Target, an FHA domain-containing protein from Frankia: MRTRSWAAEVAPDRAYFDRGDDGSAVFPANAASRLIPLTGARSLIGRRSRSLSISPRIDLSLDPEDTGVSRSHAVLDHPPGGPLTVTDLGSSNGTRLGDDLKLLVKGVAVELADGDRLYLGSWTRITFHAR

Starting binder, a nanobody (VHH): QVQLVESGGGLVQPGRSLRLSCAASGYISRYIELAWYRQAPGKQRELVASIFENGITIYADSVKGRFTISRDNGKNTVYLQMNSLKPEDTAVYYCNVGLGDYWGQGTQVTVSS

Backbone model:
């Protein structure tokens, strides 16, 4: 039985940005999407922190930076042969799933399906692709 | 680079408790995440519990309500309190820090009549 592999497509999302009330945030109109393979059993979504000696697998401190994303924002877990899950780590602005922007409950793992989308920070969308 | 040494495993009867300890050779406060994993014979290693620097914990469904992860940064030690043990909890338990970067050698837990 073949182990499923996953990738995360990180992109700015104009519709999500426009639904926010933060008039001071700037949408990164020229930013390209990034496709990030999820090669380990656990991947951090966040912004780089030198004091914690980490480089998040999905790093929203890279150009363009989304300062609405917390340093330890959410974690992805993918045990071999198991589902991909996401858990919000008590992020300041929350992690939202799907078109309804449903706010994830802090500390509660939620299973992701192929094509599911997360929204976080001021403008960040993450789309998950099963391979 | 940190070295991790687990202790506290053993043979116990169902329904009993054990407390695992993981002693680190360096400061555990430097790591965003500390965790316990386990691997039963013939199975893949699975997450049991993790604790993040902000106090958030994550537990496998099979251990929720029975196991508690904790840490003592001053002693550079991570703990797993395992209550109401079941035969299904039989496995080698591994301490992990750094989101998979550093692993201990493991401690055997056997739950059997």
């Amino acid at each position: 039985m073949r182990t499923r592999s996953w990738a995360a497509e990180v992109a700015p999302d104009r519709a999500y940005f426009d639904r926010g009330d933060d008039g001071s945030a700037v949408f990164p109109a020229n930013a390209a999407s990034r496709l990030i393979p999820l090669t380990g059993a656990r991947s951090l979504i966040g912004r780089r922190s030198r004091s914690l000696s980490i480089s998040p697998r999905i790093d929203l401190s890279l150009d363009p930076e989304d300062t609405g994303v917390s340093r330890s924002h959410a974690v992805l877990d993918h045990p071999p042969g198991g589902p991909l899950t996401v858990t919000d780590l008590g992020s300041s602005n929350g992690t939202r799933l799907g078109d309804d922007l449903k706010l994830l409950v802090k500390g509660v793992a939620v299973e992701l399906a192929d094509g599911d989308r997360l929204y976080l920070g001021s403008w960040t969308r993450i789309t998950f692709h099963a391979r | 680079q940190v070295q991790l040494v687990e202790s506290g495993g053993g043979l116990v009867q169902p329904g009993r408790s054990l407390r695992l300890s993981c002693a680190a050779s360096g400061y555990i406060s430097r790591y965003i995440e500390l965790a316990w994993y386990r691997q039963a014979p013939g199975k893949q290693r699975e997450l049991v519990a993790s604790i993040f620097e902000n106090g958030i914990t994550i537990y496998a469904d099979s251990v929720k309500g029975r196991f508690t992860i904790s840490r003592d940064n001053g002693k550079n030690t991570v703990y797993l309190q395992m209550n109401s043990l079941k035969p299904e909890d039989t496995a080698v338990y591994y301490c992990n820090v750094g989101l998979g970067d550093y692993w201990g050698q493991g401690t055997q837990v056997t739950v059997s009549s």

Residues were numbered sequentially along each chain, without an antibody numbering scheme. All structures, and all judgments of whether a change strengthened, weakened or maintained binding, came from computation rather than measurement.

The site on the target combined strand residues, including Arg42, Leu44, Val75 and Thr87, with loop residues, including Ser51 to Ile54, Ser72, Leu89 and Lys106. The starting binder met it mainly through CDR1 and CDR2, with further contacts from Leu99 in CDR3 and Gln44 and Leu47 in the framework.

The first mutant changed glutamate 33 to tyrosine in CDR1. As long as this change was included, the binder was predicted to underperform the starting design. Glu33 had formed a salt bridge with target Arg42, whereas the mutant could not be placed reliably on the target. A bulky, neutral ring probably could not replace the carboxylate as a partner for the positive arginine. Glu33 was retained.

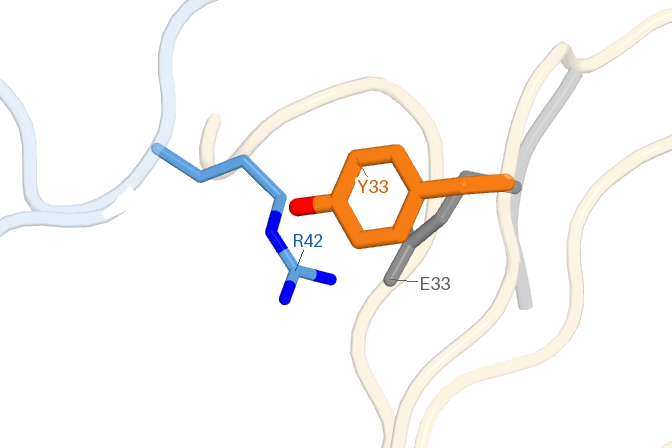
Glutamate 33 to tyrosine near target Arg42, with the old side chain in gray, the new one in orange and the target in blue. Dashes in these pictures mark polar contacts in a single prediction; the text goes by what most predictions agree on, which may be fewer bonds.

The next mutant combined arginine 30 to aspartate in CDR1 with asparagine 54 to threonine in CDR2. Its predicted binding was greatly improved. Position 30 only grazed the target loop around Ser51 with either side chain. Thr54 kept the hydrogen bond that Asn54 had made to the backbone of target Leu89 and also packed against that residue, as suits a side chain with both a hydroxyl and a methyl group. Binder Phe52 gained contact with target Arg42 and binder Ile56 with target Gly107, while binder Leu47 lost contact with Arg42. Neither change could be credited alone, and both were carried forward in the best design so far.

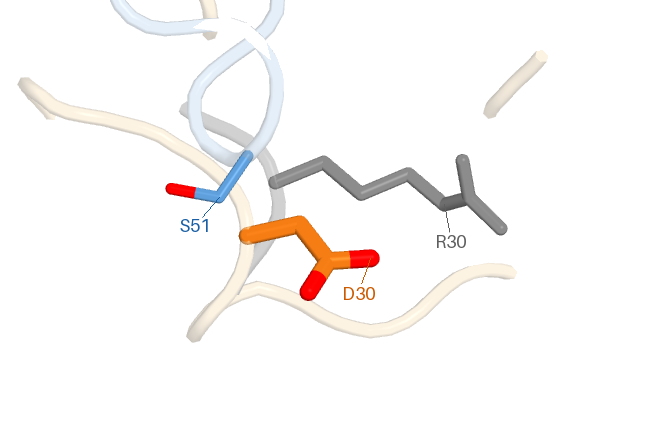
Arginine 30 to aspartate, shown with target Ser51.

Changing glutamate 53 to glutamine in CDR2 produced weaker predicted binding. In the best design so far, Glu53 formed a salt bridge with target Arg71 and a hydrogen bond with target Ser72. Gln53 made no lasting contact, and binder Phe52 and Leu99 also lost some of their packing. Because the two side chains are nearly the same size, the negative charge appeared to be what mattered. Glu53 stayed.

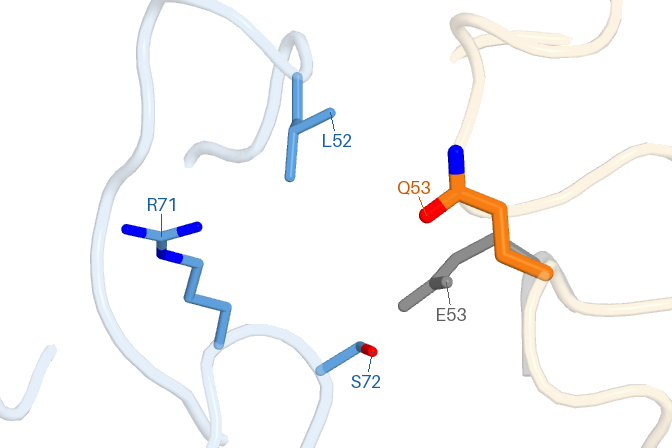
Glutamate 53 to glutamine, shown with target Leu52, Arg71 and Ser72.

When the binder took on isoleucine 32 to valine in CDR1, its engagement with the target was predicted to be enhanced. Ile32 had rested against target Leu44, Leu52, Ile54 and Ser72, whereas Val32 packed only against Ile54. The contacts therefore did not explain the gain, although a smaller nonpolar side chain may have fitted with less strain. This mutant became the best design so far.

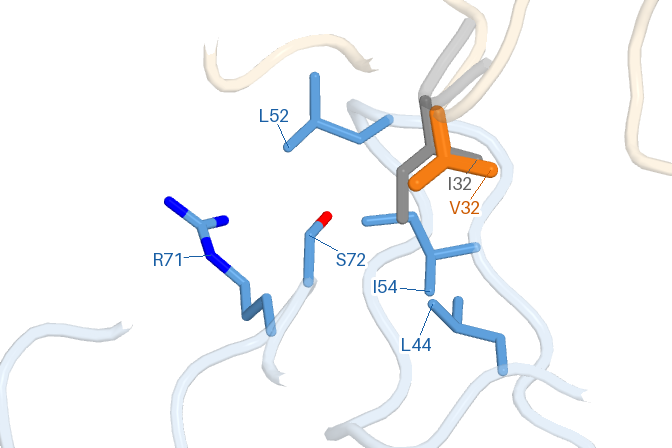
Isoleucine 32 to valine, shown with target Leu44, Leu52, Ile54, Arg71 and Ser72.

There was reason to expect that valine 32 to threonine would make binding weaker. Thr32 still packed against target Ile54 and added a hydrogen bond to target Ser72. Threonine resembles valine in shape but has a hydroxyl in place of one methyl, and the new bond may not have repaid the cost of removing that hydroxyl from water in largely nonpolar surroundings. Val32 was kept.

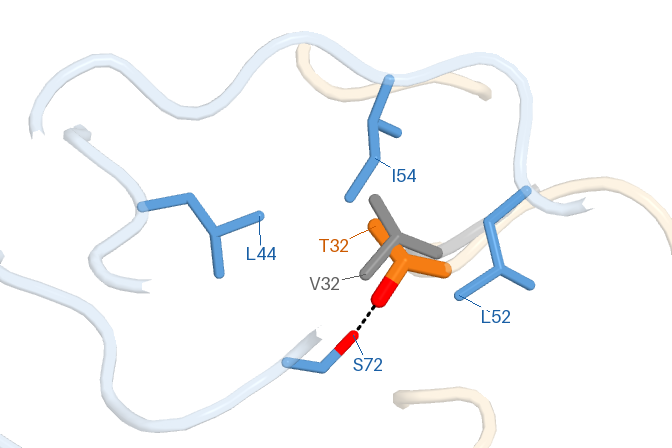
Valine 32 to threonine, shown with target Leu44, Leu52, Ile54 and Ser72.

With serine 50 changed to glutamate in CDR2, the binder was predicted to fall far behind the best design so far. The hydrogen bond from Ser50 to target Arg42 became a salt bridge, but binder Leu99 lost its packing against target Leu44. The longer side chain may have crowded the interface or placed a second negative charge too near binder Glu33, which already paired with this arginine. The change was discarded.

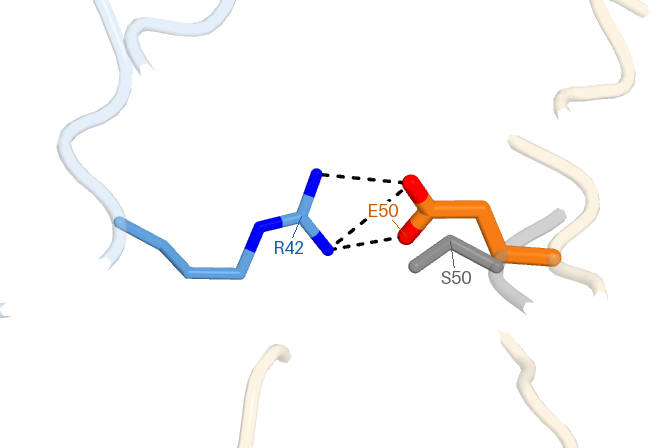
Serine 50 to glutamate, shown with target Arg42.

A mutant with tyrosine 31 to phenylalanine in CDR1 and glycine 55 to aspartate in CDR2 was essentially unchanged in predicted binding. Like Tyr31, Phe31 only brushed target Leu52 and Ser53, and position 55 had no persistent contact before or after. Both positions seemed peripheral enough to tolerate these changes, and neither change was carried forward.

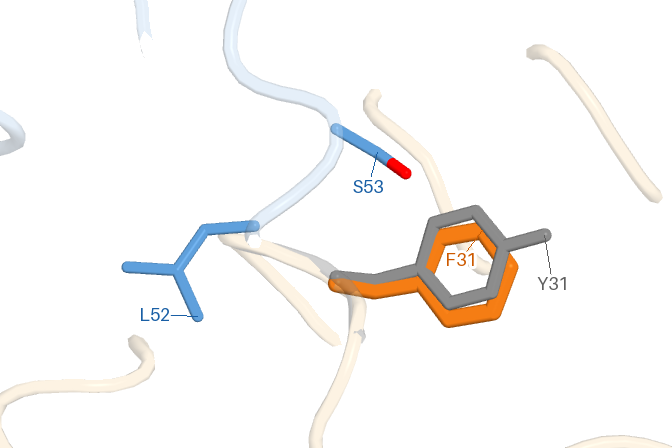
Tyrosine 31 to phenylalanine, shown with target Leu52 and Ser53.

What serine 50 to alanine produced was much weaker predicted binding. Without the hydroxyl, the hydrogen bond to target Arg42 disappeared and only a faint contact remained. Taken with the glutamate mutant, this suggested that the position needed a side chain both small and able to form a hydrogen bond. Ser50 remained.

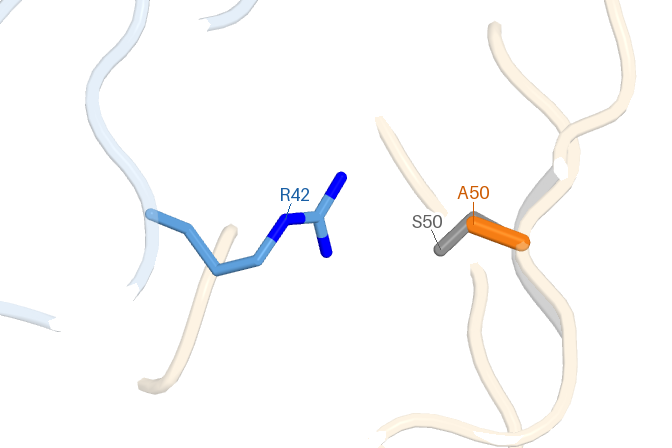
Serine 50 to alanine, shown with target Arg42.

If the binder took on threonine 54 to valine, its engagement was predicted to be severely impaired. Thr54 had both packed against target Leu89 and bonded to its backbone, while Val54 scarcely reached it. Since valine preserves the branched shape but lacks the hydroxyl, the hydrogen bond probably held this part of CDR2 against the target loop. Thr54 was retained.

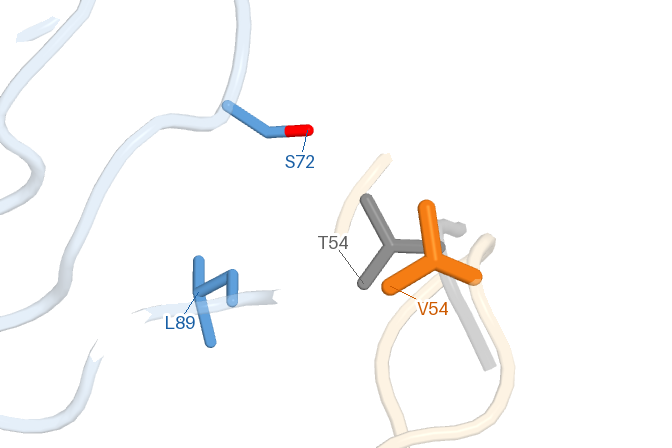
Threonine 54 to valine, shown with target Ser72 and Leu89.

There was reason to expect that aspartate 30 to glutamate, together with threonine 54 to valine, would make binding far weaker. In the best design so far, the backbone of Asp30 formed a hydrogen bond with target Ser53, whereas Glu30 only skimmed that loop. Val54 packed against target Leu89 this time but again lacked the hydrogen bond. Valine alone had already caused a large predicted loss, so the effect of Glu30 was unclear. Neither change was kept.

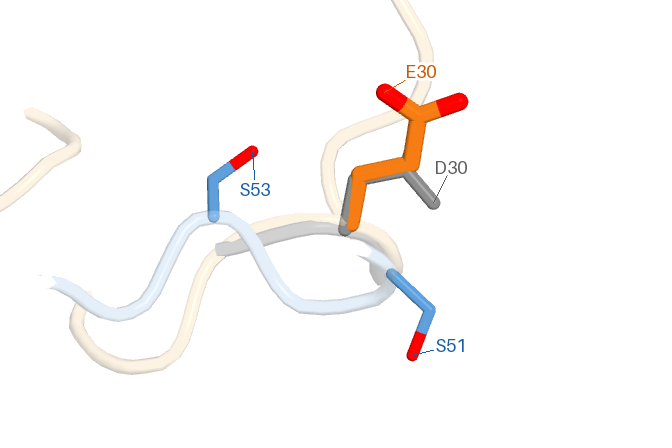
Aspartate 30 to glutamate, shown with target Ser51 and Ser53.

With serine 29 changed to threonine in CDR1 and phenylalanine 52 to tyrosine in CDR2, the binder was expected to trail the best design so far. Position 29 merely shifted a light contact from target Leu52 to Ser51. Tyr52 kept the packing of Phe52 against target Val75 and Leu89, but not against Arg42. Binder Tyr37 gained a hydrogen bond to that arginine, while binder Ser50 lost its own and binder Leu99 left target Leu44. The added hydroxyl may have disturbed the arrangement around Arg42, although the changes were not tested separately. Both were dropped.

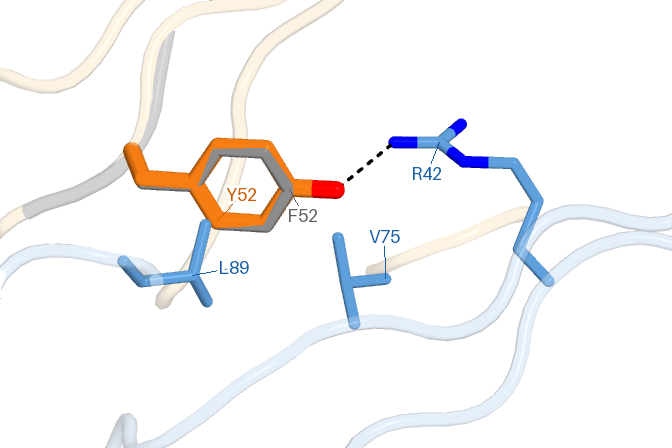
Phenylalanine 52 to tyrosine, shown with target Arg42, Val75 and Leu89.

The mutant pairing valine 32 to glutamate with leucine 99 to alanine in CDR3 was greatly impaired in predicted binding. Val32 had packed against target Ile54, and Leu99 against target Arg42 and Leu44. No dependable bound arrangement emerged for the mutant. A charge in nonpolar surroundings, the loss of most of the leucine side chain, or both could have been responsible. Val32 and Leu99 stayed.

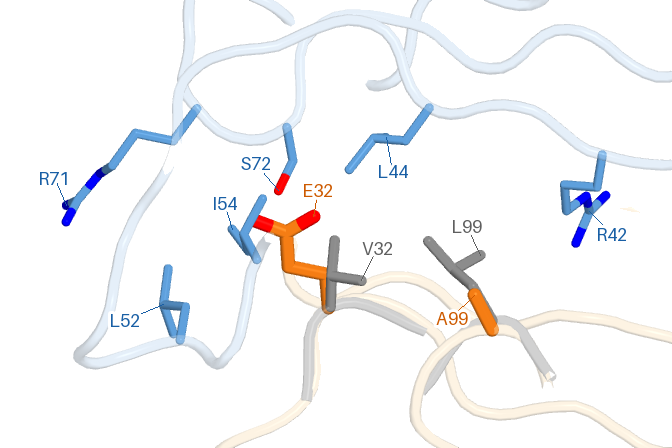
Valine 32 to glutamate and leucine 99 to alanine, laid onto the earlier design's pose with target Arg42, Leu44, Leu52 and Ile54.

Changing isoleucine 56 to arginine in CDR2 produced much weaker predicted binding. Ile56 had lain against target Leu89, Lys106 and Gly107, whereas the mutant's position on the target was uncertain. A long, positive side chain was probably a poor match for the leucine and may have been repelled by the lysine. Ile56 was retained.

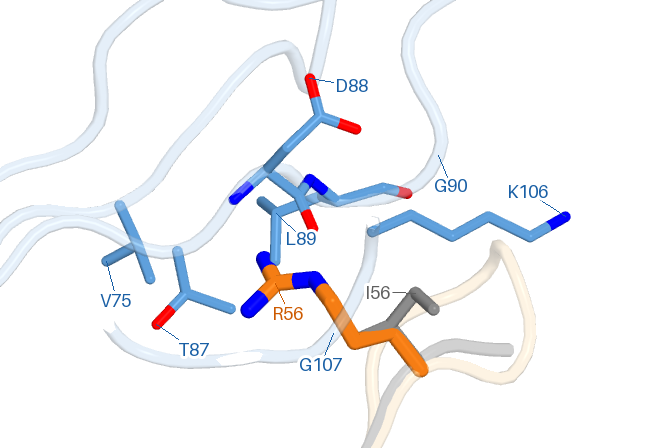
Isoleucine 56 to arginine, laid onto the earlier design's pose with target Leu89, Lys106, Gly107 and neighboring residues.

When the binder took on serine 50 to tryptophan, its engagement was predicted to suffer greatly. Ser50 had bonded to target Arg42, and no convincing complex was obtained with Trp50. The large ring probably did not fit, consistent with the preference for a small polar side chain inferred from glutamate and alanine. The change was set aside.

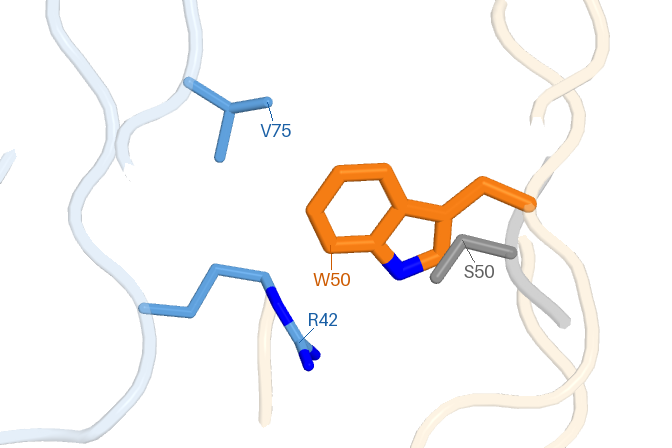
Serine 50 to tryptophan, shown with target Arg42 and Val75.

There was reason to expect that threonine 54 to lysine, combined with isoleucine 58 to threonine in CDR2, would make binding much weaker. Lys54 bonded to the backbone of target Gly90 in place of the threonine's contacts with Leu89. Thr58 exchanged packing against target Thr87 for a hydrogen bond to target Arg42. The new polar contacts apparently did not compensate for those lost, though the cost could not be divided between the changes. Neither was adopted.

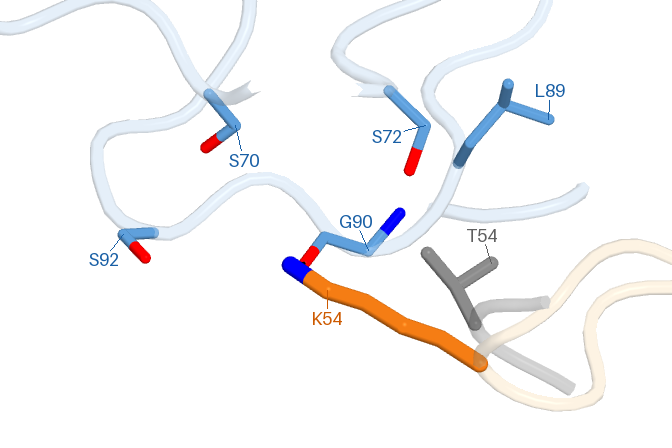
Threonine 54 to lysine, shown with target Ser70, Ser72, Leu89, Gly90 and Ser92.

As long as tyrosine 31 to valine and threonine 54 to phenylalanine were included, the binder was predicted to perform far below the best design so far. Val31 lost the tyrosine's light contact with target Leu52 and Ser53. Phe54 only grazed target Arg71 and Leu89, without the backbone hydrogen bond. The earlier valine mutant at position 54 made that missing bond a plausible cause, but a contribution from Val31 could not be excluded. Both changes were discarded.

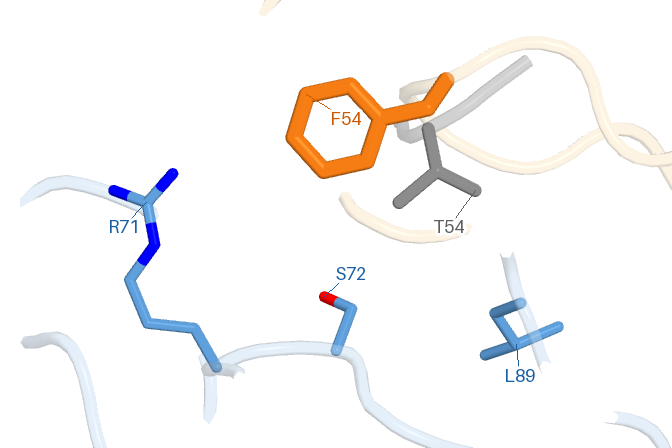
Threonine 54 to phenylalanine, shown with target Arg71, Ser72 and Leu89.

The tyrosine 31 to histidine mutant was about unchanged in predicted binding. Tyr31 had brushed target Leu52 and Ser53, and His31 brushed only Leu52. As with phenylalanine, exchanging one ring for another at the edge of the interface seemed to matter little. Tyr31 was left in place.

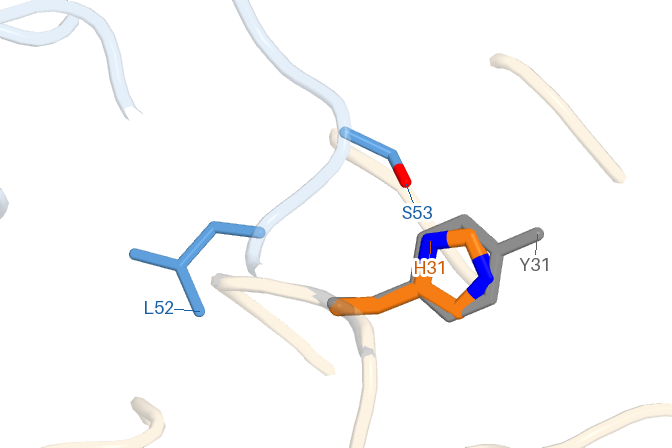
Tyrosine 31 to histidine, shown with target Leu52 and Ser53.

The best design overall carried arginine 30 to aspartate, isoleucine 32 to valine and asparagine 54 to threonine. It was predicted to bind far better than the starting design, and its interface was modelled with confidence.

Final binder: QVQLVESGGGLVQPGRSLRLSCAASGYISDYVELAWYRQAPGKQRELVASIFETGITIYADSVKGRFTISRDNGKNTVYLQMNSLKPEDTAVYYCNVGLGDYWGQGTQVTVSS

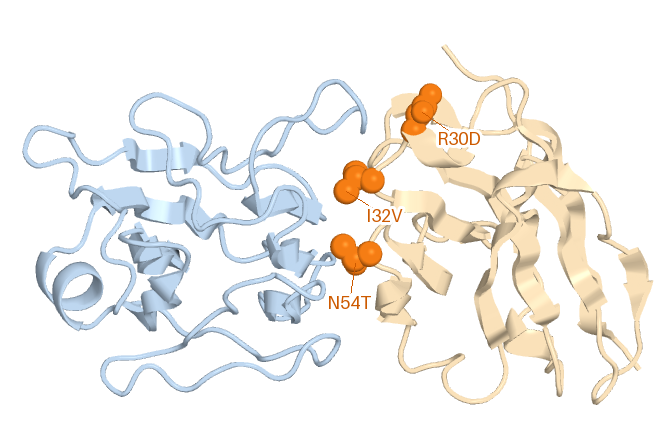
The whole final complex, with the target in pale blue, the binder in pale orange and the side chains that differ from the start as orange spheres.

For this target, the predictions favored a binder that surrounded Arg42 with a carboxylate at position 33, a small hydroxyl side chain at 50, and nonpolar packing from Phe52 and Leu99. They also favored glutamate at 53, facing target Ser72 and Arg71, and threonine at 54, which both bonded to and packed against target Leu89. A small nonpolar valine suited position 32, beside target Ile54, and isoleucine suited position 56, against target Leu89, Lys106 and Gly107. Support for Asp30, Phe52, Ile58 and Leu99 came only from combined changes and was less certain, while positions 31 and 55 tolerated some variation.

The predictions disfavored removing the charge at binder position 33 or 53, losing the hydroxyl at 50 or 54, enlarging 50, and placing a polar side chain at 32 or a positive one at 56. An added hydrogen bond or salt bridge was not enough to improve predicted binding when it came at the expense of fit or nonpolar packing.